The target is a DUF5615 domain-containing protein from a Poribacteria bacterium.

Target sequence: MNKYQIRFLLDENTSHVIRDGLKRRQPEVEVRVIGSEGVPPISTKDEEILKFLEREGYILVSSNRSTMPIHLQAHLKKGRHIPGILLLRPRVSYQQIIDTLELICLASVPEDFRDQITYIPY

Starting nanobody, numbered sequentially like the target: EVQLVESGGGLVQTGDSLRLSCAASGSRSPFKLSAWFRQAPGKQRELVARVRDDGSANYADFAKVRFTISRDTAKQTVYLQMSSLRPEDTAVYYCAVMLKSLSYWGQGTQVTVSS

Co-folded model of the target and the binder:
């Protein structure tokens, strides 16, 4: 059983409808938002977000970090790792995002997204 | 629009076998991840089995010996072969698939195993 092995960190601009919808379905899943207590503040640079993801074990969900691929490559070249990054493309519905995050937290293992950027949808 | 339809559930007796099917319509994209879940009355939904696009499969402990997940990519269909069924396998079974990094869930099919 791999229930709740995956933890999500949402970018500050990601709709709270996504967090609320996922929590309604899976109340014990950990979902945090950038800028809240205990996670990186708003305006934290990509390099420092990557260190936080690695240290604290979060998959980042974001829609607007276009330079993140460059920073991830630099992070990996240093021998570092991350649980994963999910980048949301335009026109994907909140329902589709919530369904996808739910399947990930219920059926995935950390290795499925490790050290990768996954676009939603491709 | 992608939709999943489960079928193959029903009422069976202890020791019987069933094959559940989950067919996707509205897309010809390969399934990156396919999974079956079950939920008995008063219980949380639990993973039964999952299979990735590379063919690797993982099973819950209760399913490892008795159940097999498989795919028919030409038919865009995911299967769960259930053998040696027991009353504790009684549940609604749901399929879920990931296509193009989005997931889709079926509405569920009832499996009832009597003694």
């Amino acid at each position: 059983m791999n229930k709740y092995q995956i933890r999500f960190l949402l970018d500050e601009n990601t709709s709270h409808v996504i967090r609320d919808g996922l929590k309604r379905r899976q109340p014990e899943v950990e979902v945090r938002v950038i800028g809240s207590e205990g996670v990186p503040p708003i305006s934290t640079k990509d390099e420092e977000i990557l260190k936080f993801l690695e240290r604290e074990g979060y998959i980042l969900v974001s829609s607007n970090r276009s330079t993140m691929p460059i920073h991830l490559q630099a992070h990996l070249k240093k021998g570092r790792h991350i649980p994963g990054i999910l980048l949301l493309r335009p026109r994907v519905s909140y329902q589709q995002i919530i369904d996808t995050l739910e399947l990930i937290c219920l059926a995935s293992v950390p290795e499925d997204f490790r050290d990768q950027i996954t676009y939603i949808p491709y | 629009e992608v939709q999943l339809v489960e079928s193959g559930g029903g009422l069976v007796q202890t020791g019987d076998s069933l094959r559940l099917s989950c067919a996707a319509s509205g897309s010809r994209s390969p399934f990156k991840l396919s999974a079956w879940f079950r939920q008995a009355p008063g219980k949380q939904r639990e993973l039964v089995a999952r299979v990735r696009d590379d063919g690797s499969a993982n099973y819950a402990d209760f399913a490892k010996v008795r159940f097999t997940i498989s795919r028919d990519t030409a038919k865009q269909t995911v299967y769960l072969q259930m053998s040696s069924l027991r009353p504790e396998d009684t549940a609604v079974y749901y399929c879920a698939v990931m296509l193009k990094s989005l997931s889709y869930w079926g509405q569920g099919t009832q499996v009832t195993v009597s003694s």

All structures and effects described here come from computational prediction, and none has been confirmed by experiment.

The first mutant carries L102Q in CDR3, where the binder's leucine rests against target Gln96, Ile120 and Pro121. It ranks worse than the starting design, which remains the working design. The mutant cannot be placed reliably on the target, so its contacts are unknown. A polar amide is probably a poor substitute for leucine beside the nonpolar isoleucine and proline.

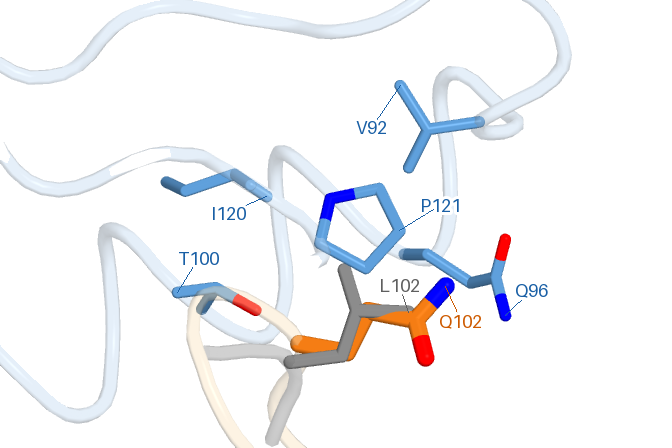
L102Q laid onto the earlier pose near target Gln96, Ile120 and Pro121, with the old side chain gray, the new one orange and target residues blue. Throughout, dashed lines are the polar contacts of just the one model drawn; a bond that most other predictions lack is treated as absent in the text.

S101R replaces the neighboring CDR3 serine, which hydrogen-bonds to the backbone of target Tyr119 and contacts Ile120. Predicted affinity decreases sharply. No dependable binding mode emerges, but a long, charged arginine is unlikely to reproduce a bond made at such short range.

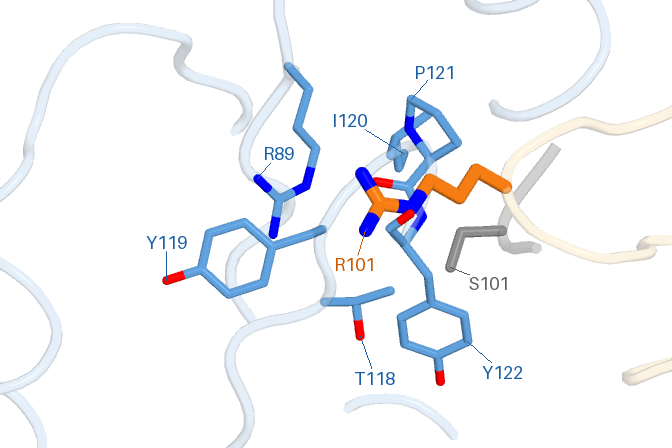
S101R laid onto the earlier pose, alongside target residues Thr118 to Tyr122.

With S101H, a histidine takes the place of the same serine against target Tyr119 and Ile120. This mutant ranks worse. The binder shifts, and its His101 lies against target Phe113 and Thr118 without the bond to Tyr119. Binder Lys32 gains a salt bridge to target Asp112, while binder Arg45 comes close to the like-charged target Arg25. The ring may be too bulky for the serine's site.

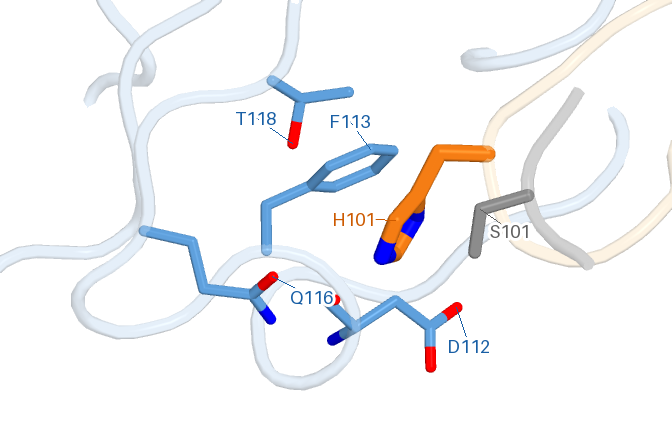
S101H with target Phe113 and Thr118, the old binder laid onto the new pose.

A35Y and S101I are tested together. Binder Ala35, in CDR1, only grazes target Leu103 and Ala107, while binder Ser101 makes the bond to target Tyr119. The pair is predicted to diminish binding greatly, and the placement of the mutant is uncertain. Tyrosine could crowd the target helix, and isoleucine has no hydrogen-bonding side chain, but the two effects cannot be separated.

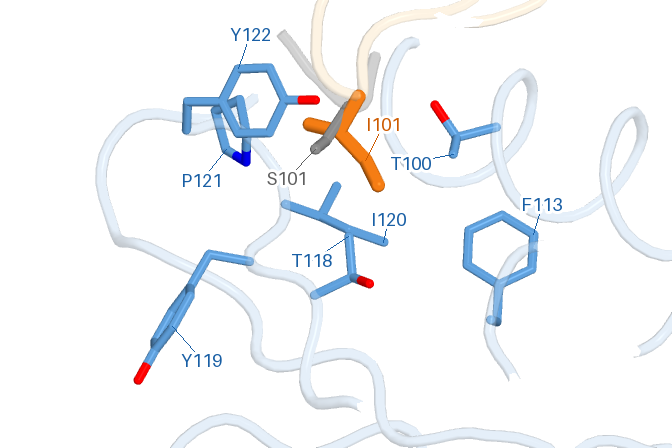
The S101I substitution with target Thr118, Tyr119, Ile120 and Pro121.

Another double mutant combines L102F, at the leucine contacting target Gln96, Ile120 and Pro121, with Y104K, at a CDR3 tyrosine that has no consistent target contact. Predicted affinity decreases. Binder Phe102 merely brushes target Pro121, and binder Lys104 finds no stable partner. The lost leucine packing is a plausible cause, although the lysine may also contribute.

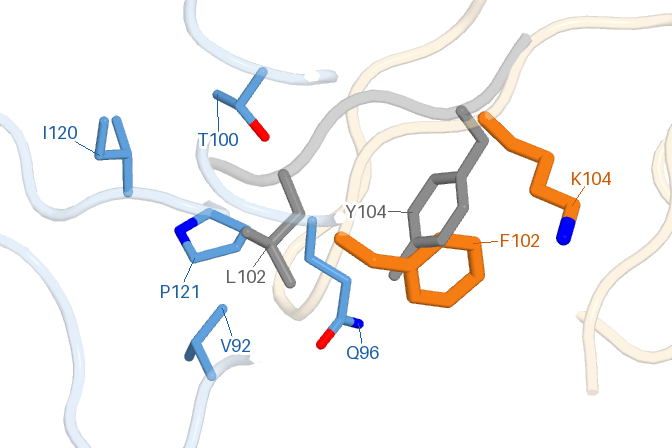
L102F and Y104K, with target Gln96, Ile120 and Pro121.

L102K puts a lysine in place of the leucine beside target Gln96, Ile120 and Pro121. The mutant ranks far worse, and its position on the target is unresolved. Shielding a charge from water against this largely nonpolar patch would be costly, which may explain why lysine fares even worse than glutamine.

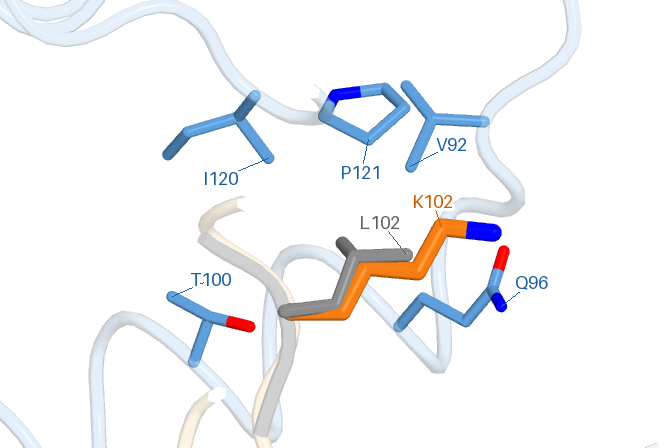
L102K laid onto the earlier pose, near target Gln96, Ile120 and Pro121.

Y104R changes only the binder tyrosine that lacks a lasting contact with the target. It is predicted to diminish binding, and it yields no trustworthy model of the complex. The tyrosine's contacts do not explain this result.

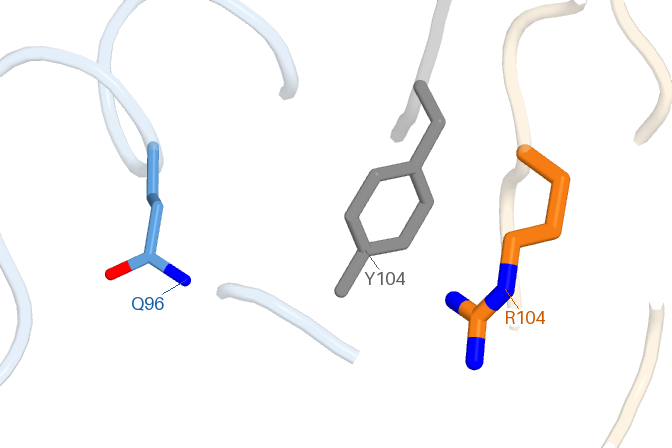
Y104R, with target Gln96.

In Y104F, the same largely unengaged tyrosine loses just its hydroxyl group. This mutant also ranks worse. Phenylalanine likewise stays without a regular target partner, so the contacts again give no explanation. Tyrosine may help shape CDR3 or simply suit an exposed position.

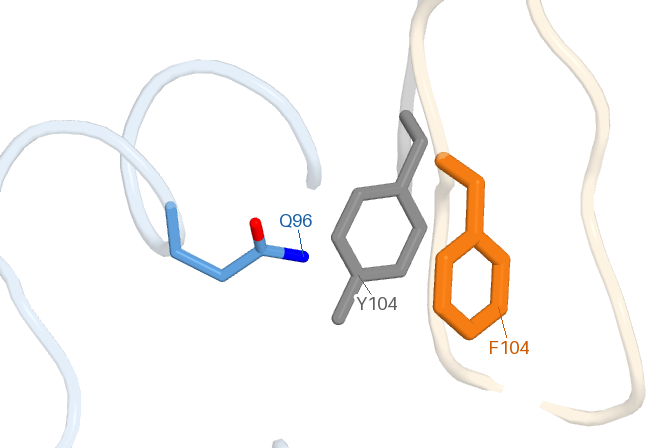
Y104F, with target Gln96.

L102F is next paired with S103N. Binder Leu102 contacts target Gln96, Ile120 and Pro121, and binder Ser103 hydrogen-bonds to target Asp99 and Thr100 while lying against Thr100 and Leu103. Predicted affinity decreases for the pair. Binder Phe102 now meets target Tyr122 instead of the leucine's partners, and binder Asn103 keeps the packing but none of the hydrogen bonds. Either loss could be responsible, and both larger residues may fit poorly so near the target helix.

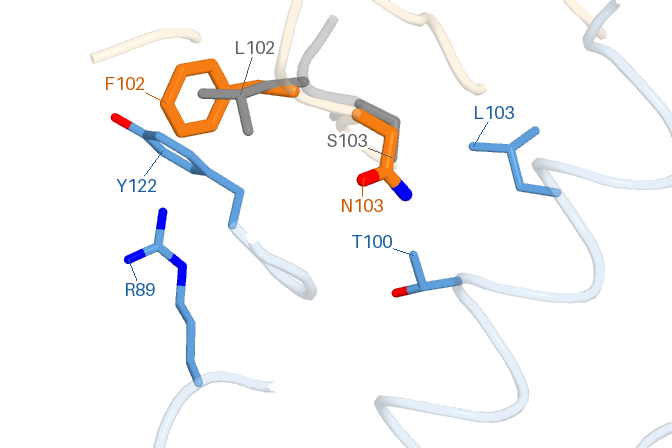
S103N and L102F with target Thr100, Leu103 and Tyr122, the old binder laid onto the new pose.

A96F enlarges the binder alanine at the base of CDR3, which touches target Leu103. The substitution is predicted to diminish binding. The phenylalanine reaches both Leu103 and Tyr122 of the target, but the binder moves: its Met98 gains contact with target Tyr122, and its Trp105 no longer lies against target Asp99. The ring probably needs more room than the original arrangement allows.

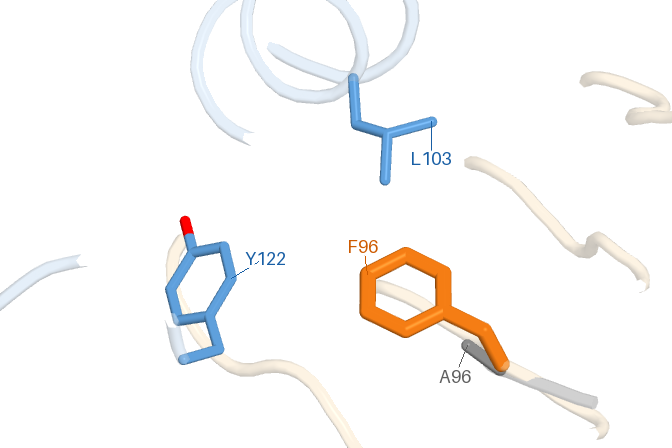
A96F with target Leu103 and Tyr122, the old binder laid onto the new pose.

K100R and S101N alter adjacent CDR3 residues. Binder Lys100 forms a main-chain hydrogen bond with the backbone of target Tyr122, and binder Ser101 bonds to the backbone of target Tyr119 and contacts Ile120. Predicted affinity increases greatly, and this mutant becomes the working design. Both bonds persist, binder Arg100 now also lies against target Tyr122, and binder Asn101 contacts target Thr118, Ile120 and Tyr122. Asparagine seems short enough to keep the bond while covering more of the target's C-terminal segment, though this mutant alone cannot apportion the credit.

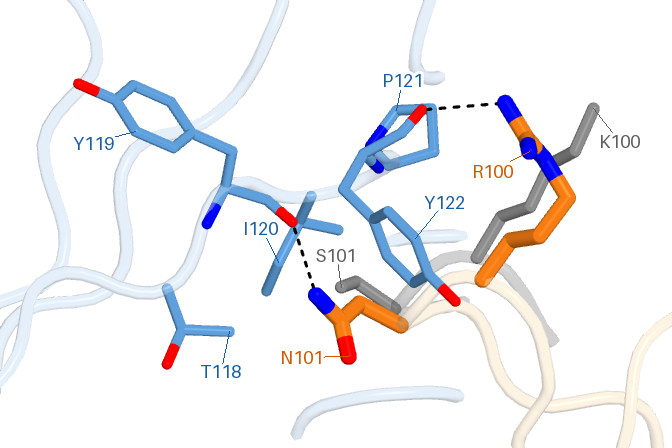
S101N and K100R, with target residues Thr118 to Tyr122.

N101Q adds a methylene group to the new asparagine, which bonds to the target Tyr119 backbone and contacts Thr118, Ile120 and Tyr122. The mutant ranks far worse than the working design. Glutamine touches all of these residues but fails to make the hydrogen bond, and binder Arg100 loses its packing against target Tyr122. Since the amide group is unchanged, its reach appears to be what matters.

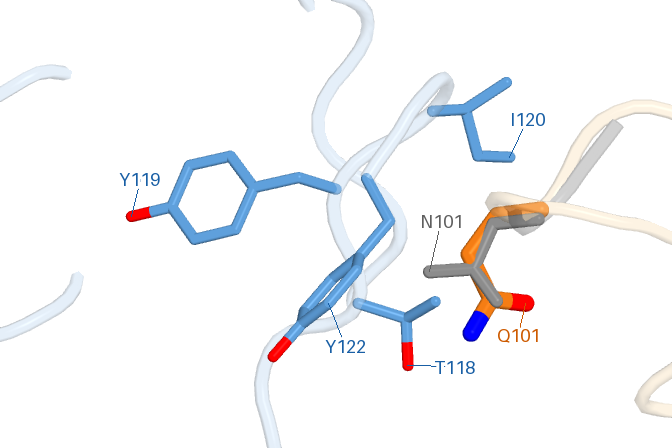
N101Q, with target Thr118, Tyr119, Ile120 and Tyr122.

S103G removes the side chain of the binder serine that hydrogen-bonds to the backbone of target Asp99 and Thr100 and rests against Thr100 and Leu103. The substitution is predicted to boost binding and joins K100R and S101N in the working design. Glycine retains only its main-chain bond to target Thr100, while binder framework residue Gln44 gains a hydrogen bond to target Lys3. The local contacts do not account for the gain, but glycine may relieve backbone strain or let the binder settle more comfortably against the helix.

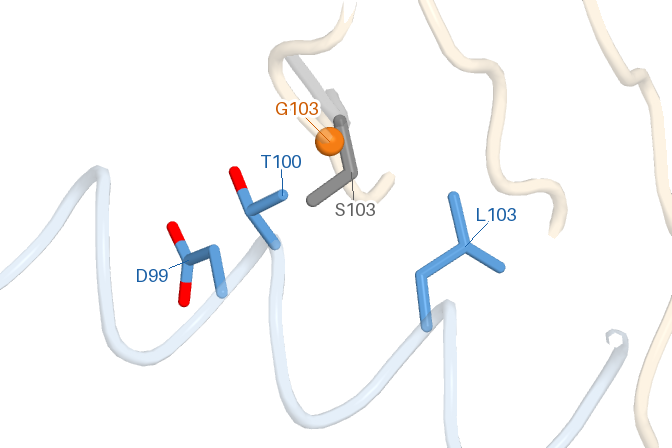
S103G, with target Asp99, Thr100 and Leu103.

R100N exchanges the binder arginine that lies against target Tyr122 and bonds to it backbone to backbone. Predicted affinity is essentially unchanged, and the working design keeps Arg100. Asparagine preserves the main-chain bond without the packing. The arginine side chain therefore seems dispensable, which suggests that S101N supplied most of the earlier gain.

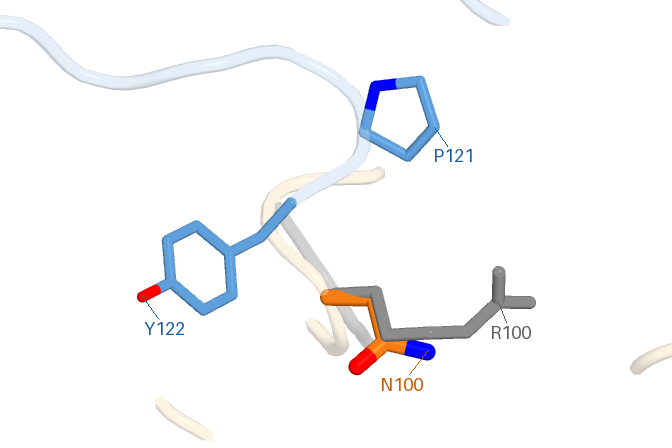
R100N, with target Pro121 and Tyr122.

L102R is combined with Y104P. Binder Leu102 still contacts target Gln96, Ile120 and Pro121, and binder Tyr104 only skims Gln96 in the working design. The mutant ranks far worse. The binder is displaced, leaving its Arg102 without a stable partner. Its Pro104 meets target Leu103 and its Phe37 reaches target Ala107, but binder Ala96 leaves target Leu103, and binder Asn101 loses both target Thr118 and the bond to Tyr119. A charge at position 102 is probably unfavorable, as with lysine, and proline may also distort the loop.

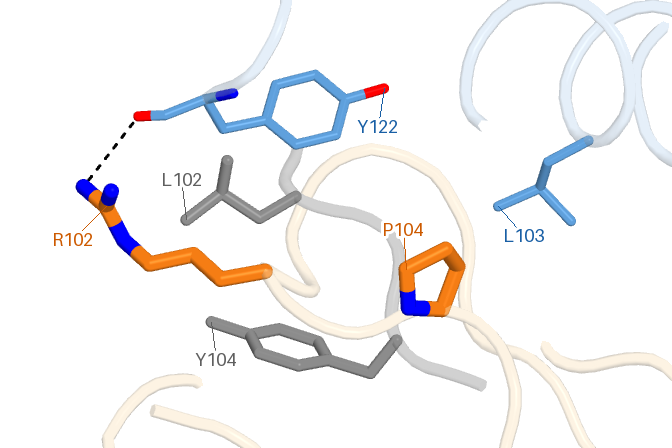
L102R and Y104P with target Leu103 and Tyr122, the old binder laid onto the new pose.

L33R replaces the CDR1 leucine that sits against target Leu103 and Ala107. Predicted affinity decreases steeply, so the working design stands. The arginine forms a salt bridge with target Asp112, but the binder shifts and its Arg52 loses that same partner. Bonds from binder Gln44 to target Lys3 and from binder Arg50 to the target Ala107 backbone also disappear, although binder Asn101 gains new interactions with target Phe113, Thr118 and Tyr122. The substitution appears to sacrifice hydrophobic packing for a salt bridge the binder already had.

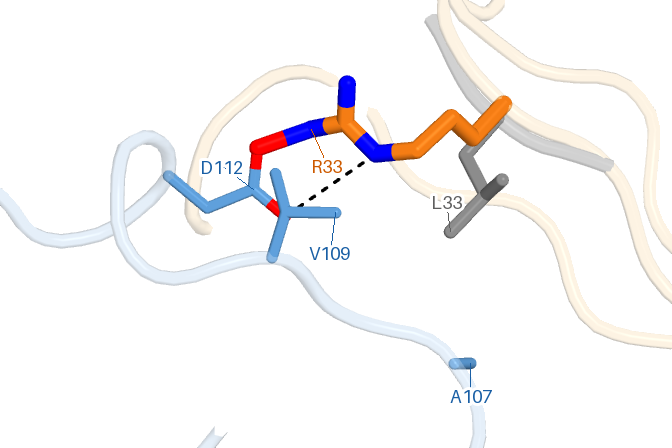
L33R with target Ala107, Val109 and Asp112, the old binder laid onto the new pose.

The best design overall carries K100R, S101N and S103G. It ranks far better than the starting nanobody, and its interface is predicted with confidence.

Final sequence: EVQLVESGGGLVQTGDSLRLSCAASGSRSPFKLSAWFRQAPGKQRELVARVRDDGSANYADFAKVRFTISRDTAKQTVYLQMSSLRPEDTAVYYCAVMLRNLGYWGQGTQVTVSS

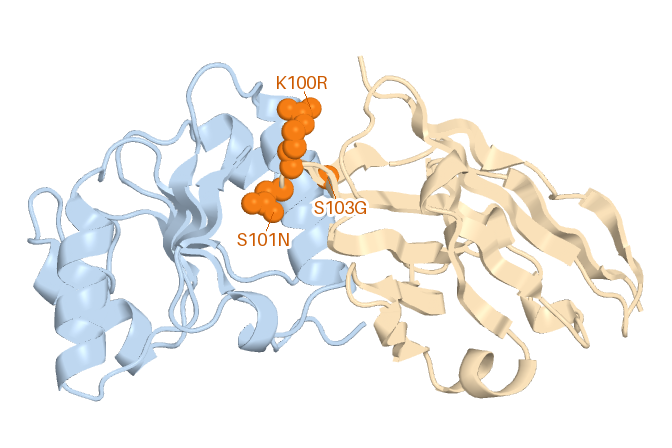
The final complex, with the target pale blue, the binder pale orange and the side chains that differ from the start shown as orange spheres.

The predictions favor a binder that covers the target helix around Leu103 with nonpolar side chains. Binder Leu33, Phe37, Ala96, Met98 and Trp105 all converge on that residue and between them also reach target Asp99, Glu102, Ile104, Leu106 and Ala107. Arginine at binder position 33 and a bulky ring at position 96 each move the binder and are best avoided. Polar interactions border this core, linking binder Arg52 to target Asp112, binder Arg50 to the target Ala107 backbone and binder Gln44 to target Lys3.

Along the target's C-terminal segment, the predictions favor a close fit by CDR3. Binder position 101 calls for a short polar side chain that bonds to the target Tyr119 backbone, with asparagine preferred and glutamine, histidine and arginine disfavored. Position 100 seems to act mainly through its backbone and accepts arginine or asparagine. Position 102 does best with leucine against target Ile120 and Pro121, and polar or charged residues there are to be avoided, as probably is phenylalanine. Glycine is favored at binder position 103, beside target Thr100, and tyrosine is worth keeping at position 104 even though it scarcely contacts the target.